# Shaping a nanobody against the helical face of Mini-ribonuclease 3

A lysine near the C-terminus of Carboxydothermus Mini-ribonuclease 3 stood out at this site, offering a 120-residue nanobody both a charged tip and a long hydrocarbon stem. All structures and binding outcomes here were computed, not measured.

Target: MEAKEYSPLALAYLGDAVYELLTREYVLERYGGKMGEVHKKSVSLVNARQQALAGELIEEYLTSEEREIFRRGRNAKGNYPRNVEVVVYRRSTGLEAVFGFLYLKGNIVRIKELFGLIVKLLENQGEAR

Starting nanobody: QVQLQESGGGLVQPGGSLRLSCAASGSIYSILFEGWYRQDPGKGRELVALIGVTGAIIYAGSVKGRFTISRDNAKNTVYLEMSSLKPEDTAVYYCNAFVQLRGGPYRDFWGQGTQVTVSS

Folding the sequences together gives this model.
């Protein structure tokens, strides 16, 4: 019943869908319904490397409770995709676990805030590099 | 739509202090983050500080410990208190609001900018 009682991988399973929904909402606005571009951009935003970068950038801004969930997701053992480094995959799972956790708690305002922070921090990395 | 009005810029000596203000109006209940970016001529805008709707605060490393962001919800105003100012803090400072419009996209809204000059 309590969101914390779910395994980290179960939280990440749900959080994958939550993060994808937010990504699709964001990308759809940016590309105005050109569905070929929307699909390509959505895939690029949800790939494990981008999610790992996002997790790295926002970790210090997580609440103590969210940080615990992030660490549990990052440390969870699972099946790793062949084309992704273990460190990258574990960080993307941690971020997804946080989104799954917040969704089960019904904290939609924090979900939107955290996703918005990710967007702004990723934009700054692009400009800096 | 969100409208932002900055104030408080000016000329100050190194080591001095300034307080920037940004009053928000319009669709302010859609705001997720508010805060400040700054821009040197010929460069892109650099994040300075943000405050989120849940109270989360973010500072650029270069201003941590010297700048303080705060929000007065009754006045819908965000403040940046800048202390120990250095010549490298010289820039145009832009108020920013990052919103998710009702049923729609994420948008940035920007103020007109206010000049901060720290003489060396």

Numbering runs sequentially along each chain, without an antibody scheme. That lysine, Lys120, initially met the binder's Tyr37, Phe98 and Asp108. The binder's CDR2 hydrogen-bonded to target Glu113, while CDR3 reached target Tyr26, Glu29 and Phe115. Each design was built on, and compared with, the best so far, called the template.

## 1. T54Y+Y59F

The T54Y+Y59F substitutions reduced predicted affinity. In CDR2, Thr54 had hydrogen-bonded to target Glu113 and rested against Val109 and Arg110, whereas framework Tyr59 had no steady contact. The variant could not be placed reliably, so losing threonine's short hydroxyl side chain was only a plausible cause.

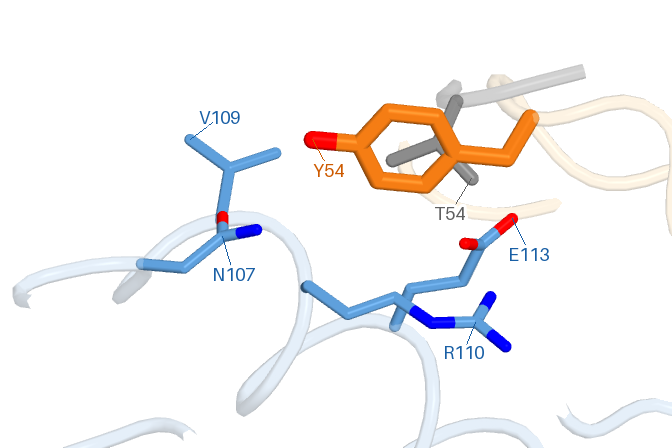
T54Y is shown near target Val109, Arg110 and Glu113, with the old side chain gray, the new one orange and target residues blue. Here and below, any dashes link polar atoms that lie close in one sampled model; the text counts only contacts that most of the models share.

## 2. Y106M+R107K

For Y106M+R107K, the computed call was favorable. In CDR3, Tyr106 had contacted target Tyr26, Phe115 and Gly116, while Met106 lay against Lys112 instead. Arg107 had lacked a stable partner, but Lys107 formed a salt bridge with target Glu29. Binder Phe33 also shifted from target Glu113 toward Gly116 and Lys120.

The new charge pair may have outweighed the lost aromatic contacts, although neither change was tested alone. Both entered the template.

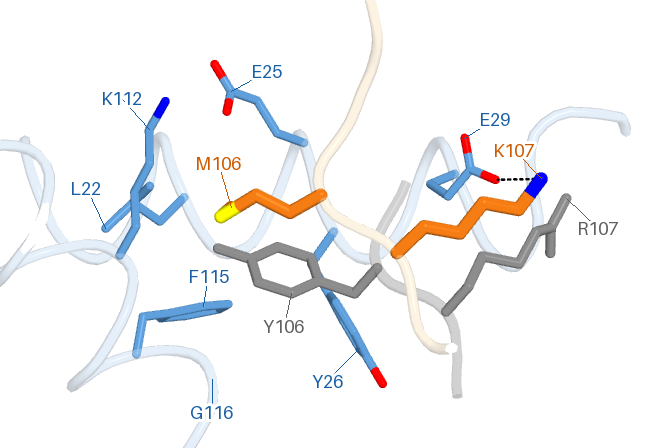
Y106M+R107K is shown among target Tyr26, Glu29, Lys112, Phe115 and Gly116.

## 3. V53H+I57F

With V53H+I57F swapped in, the nanobody ended up a weaker predicted binder. His53 kept the backbone hydrogen bond to target Glu113, and Phe57, like the isoleucine before it, only grazed target Tyr61. The larger CDR2 side chains added nothing evident, and CDR3 even gained contacts, leaving the decline unexplained.

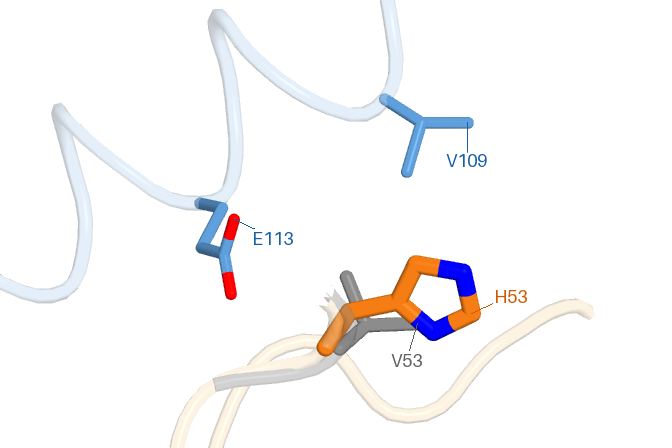
V53H is shown beside target Val109 and Glu113.

## 4. F33M+L50W

Edited by F33M+L50W, the nanobody was expected to bind less strongly. Phe33 in CDR1 had covered target Gly116, Leu117 and Lys120, but methionine retained only Leu117. Framework Trp50 leaned on target Lys120, which Leu50 had merely brushed. A flat ring probably suited the helix surface exposed by glycine, though the bulky tryptophan could also have been responsible.

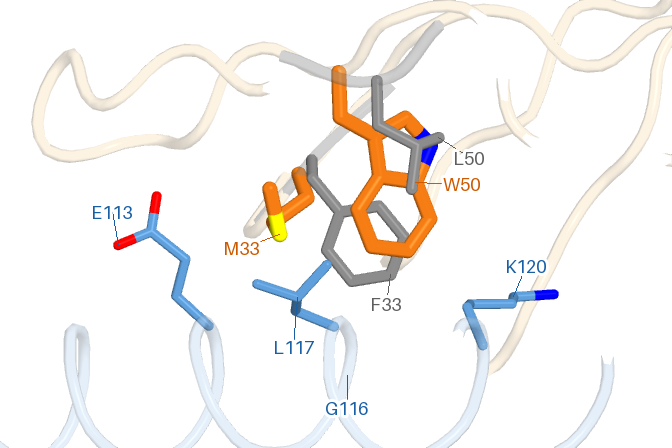
F33M+L50W is shown against target Glu113, Gly116, Leu117 and Lys120.

## 5. G52D+K107N

The bottom line on G52D+K107N was much poorer predicted binding, with no dependable bound structure. Gly52 in CDR2 had sat at the edge of target Glu113, so aspartate risked repulsion. In CDR3, neutral asparagine could not reproduce Lys107's salt bridge to target Glu29. Both changes plausibly worsened the match to these acidic spots.

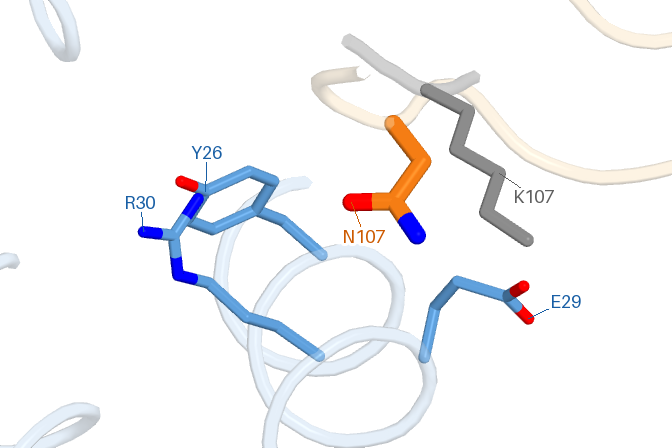
K107N is shown near target Tyr26, Glu29 and Arg30.

## 6. L50Y+F98I

The L50Y+F98I substitutions sharply reduced modelled affinity. Framework Tyr50 pressed against target Lys120, and CDR3 Ile98 reached it too while keeping phenylalanine's contact with Gly116. Binder Phe33 lost Lys120 and picked up Glu113. Since contacts were mostly gained, they explained little, although crowding around the lysine may have displaced that ring.

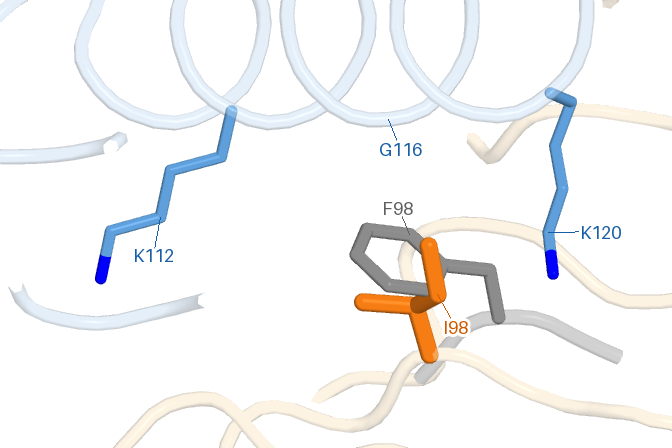
F98I is shown with target Lys112, Gly116 and Lys120.

## 7. I58V+F98R

The prediction for I58V+F98R was strongly unfavorable. Ile58 in CDR2 had touched target Tyr61 and Leu121, and Phe98 in CDR3 had covered target Gly116. No trustworthy arrangement emerged for the variant. Placing a charged arginine over glycine, near target Lys112 and Lys120, seemed more disruptive than trimming a methyl group, but this pair could not separate the effects.

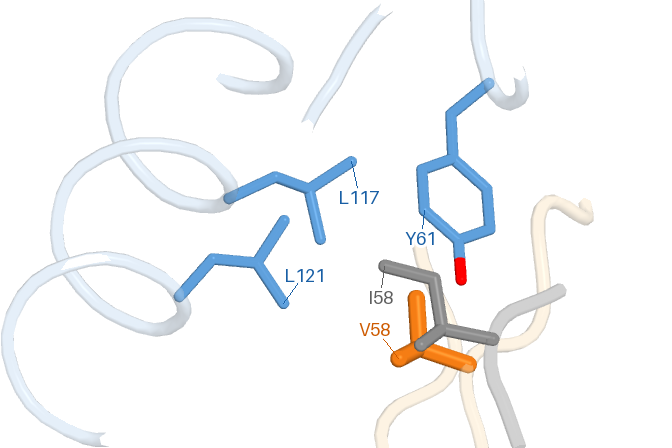
I58V is shown beside target Tyr61, Leu117 and Leu121.

## 8. G52L+I58V

Swapping in G52L+I58V gave a stronger predicted binder. Leu52 settled against target Glu113, which glycine had scarcely reached, perhaps covering the glutamate's methylene groups. Val58 kept target Tyr61 but released Leu121. In CDR3, Gln100 gained contact with target Lys112, and Pro105 with Glu25.

Both changes were carried forward. Valine's acceptability here also pointed toward F98R as the likelier problem in design 7.

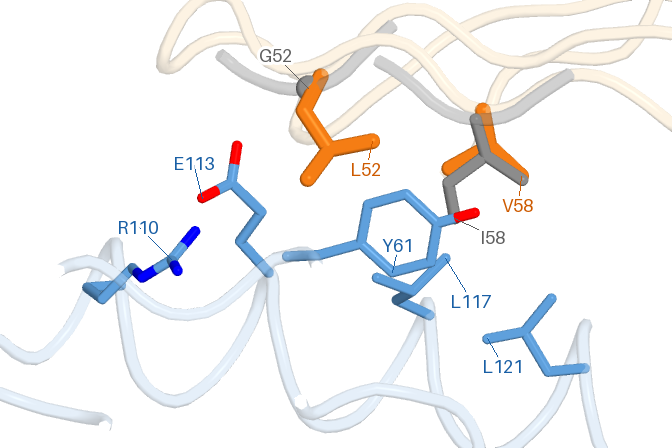
G52L+I58V is shown with target Tyr61, Glu113, Leu117 and Leu121.

## 9. L32F+L52V

With L32F+L52V, the nanobody was predicted to bind far less strongly. Leu32 in CDR1 had lain along target Lys112, and Leu52 along Glu113. The variant's placement was too uncertain to read new contacts. Phenylalanine might have been too bulky, or the beta-branched valine too short, to reproduce the leucines' fit.

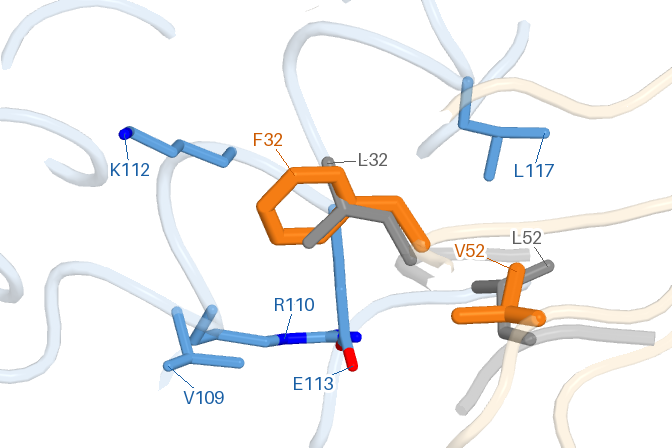
L32F+L52V is shown near target Val109, Lys112, Glu113 and Leu117.

## 10. V58M+G104H

V58M+G104H came down to much poorer computed binding. Met58 kept target Tyr61 and regained Leu121. In CDR3, Gly104 had skimmed target Glu25, while histidine found no lasting partner. These small differences did not account for so large a drop. One possibility was that the loop needed a backbone shape that glycine adopts more easily.

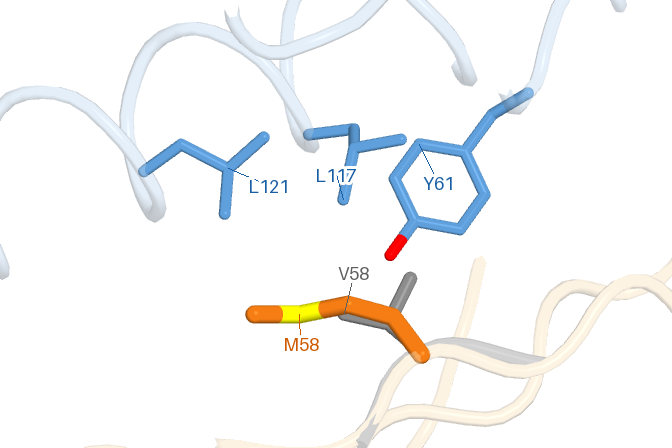
V58M is shown against target Tyr61, Leu117 and Leu121.

## 11. L52Y+M106Q

The L52Y+M106Q substitutions greatly reduced predicted affinity and left the binding mode unresolved. In the template, Leu52 had contacted target Glu113, and Met106 now nestled against target Lys112 and Phe115. Glutamine has similar reach to methionine, but its amide probably suited that nonpolar surface poorly. Tyrosine may also have overfilled the space at position 52.

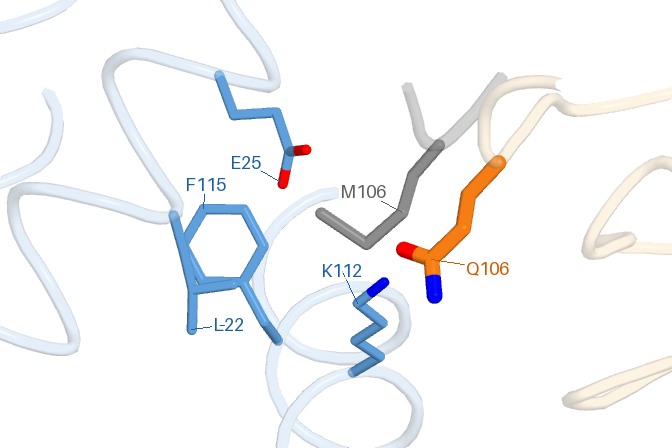
M106Q is shown among target Leu22, Glu25, Lys112 and Phe115.

## 12. F33Y+M106W

The modelled verdict on F33Y+M106W was strongly unfavorable. Tyrosine added a hydroxyl to the ring that had covered target Gly116, Leu117 and Lys120. Tryptophan put a rigid indole where flexible methionine had met target Lys112 and Phe115. Without a credible complex, a buried hydroxyl and a steric clash both remained conjectures.

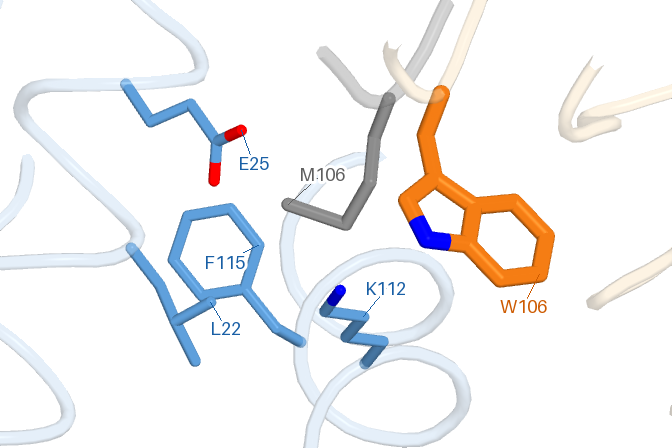
M106W, laid onto the template's pose, is shown with target Leu22, Glu25, Lys112 and Phe115.

## 13. L32T+N96R

Once L32T+N96R went in, the nanobody ended up a far weaker predicted binder, with no well-defined orientation. Threonine shortened the nonpolar side chain that had met target Lys112. At the base of CDR3, Asn96 had hydrogen-bonded to target Lys120, so arginine potentially replaced an acceptor with a repelling positive charge.

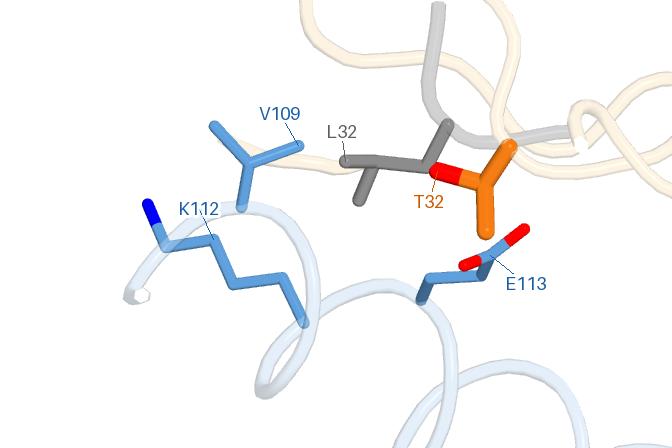
L32T is shown beside target Val109, Lys112 and Glu113.

## 14. A56I+P105R

Carrying A56I+P105R, the nanobody was expected to bind more strongly. Ala56 in CDR2 had made no consistent contact, whereas the longer isoleucine reached target Tyr61. In CDR3, Pro105 had rested against target Glu25 and Glu29, and arginine instead formed a salt bridge with Glu29. Neighboring Gly104 gained a backbone hydrogen bond to target Lys112.

Added nonpolar contact, charge pairing and release of proline's backbone constraint could each have contributed. Both changes joined the template.

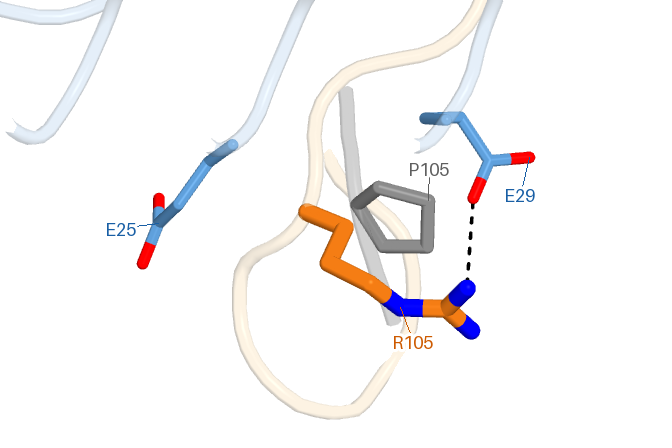
P105R is shown with target Glu25 and Glu29.

## 15. Y29N+G104N

The upshot of Y29N+G104N was poorer predicted binding. Binder position 29, in CDR1, had no steady contact before or after. Asn104 touched target Leu22 and hydrogen-bonded to Glu25, while the backbone bond to Lys112 passed from binder position 104 to Gly103. However, binder Met106 lost target Leu22, and Lys107 lost its salt bridge to target Glu29. The local gains apparently came at the neighbors' expense, though an indirect effect of Y29N remained possible.

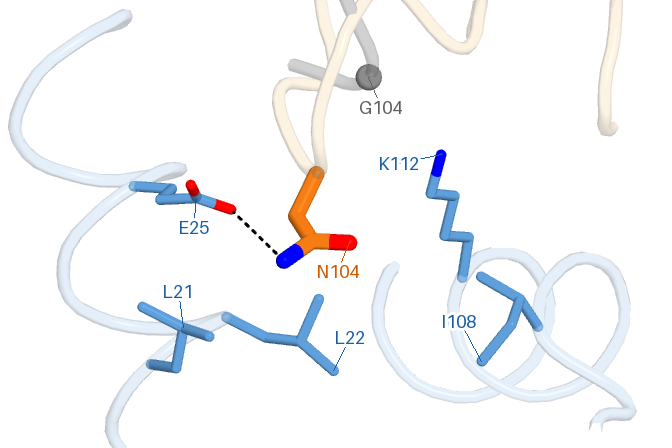
G104N is shown near target Leu22, Glu25 and Lys112.

## The resulting nanobody and the target's preferences

Design 14 was the best overall, carrying G52L+A56I+I58V+P105R+Y106M+R107K. Its predicted binding was far better than the starting nanobody's, although the modelled interface was only moderately certain.

Final sequence: QVQLQESGGGLVQPGGSLRLSCAASGSIYSILFEGWYRQDPGKGRELVALILVTGIIVYAGSVKGRFTISRDNAKNTVYLEMSSLKPEDTAVYYCNAFVQLRGGRMKDFWGQGTQVTVSS

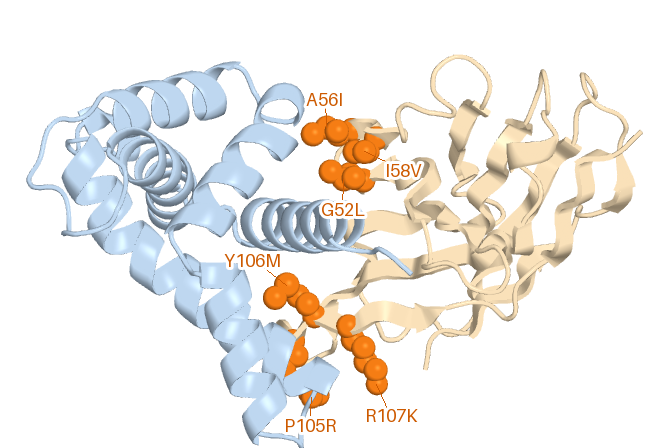
The whole final complex is shown with the target pale blue, the binder pale orange and the side chains that differ from the start as orange spheres.

The predictions favored a nonpolar center, with binder Phe33 and Phe98 over target Gly116, Leu32 and Leu52 against target Lys112 and Glu113, and flexible Met106 beside target Leu22 and Phe115. Aliphatic Ile56 and Val58 met target Tyr61.

Around that center they favored complementary polar groups: binder Arg105 and Lys107 for target Glu29, Asp108 for target Lys120, and Thr54 plus the CDR2 backbone for target Glu113. Glycine fared best at binder position 104, where its backbone bonded to target Lys112.

They disfavored designs that brought like charges near target Glu113 or Lys120, replaced either central phenylalanine, put aromatics at binder position 50, or made position 106 polar or much bulkier. Because changes came in pairs, these preferences were inferences. Extra contacts alone did not ensure better predicted binding.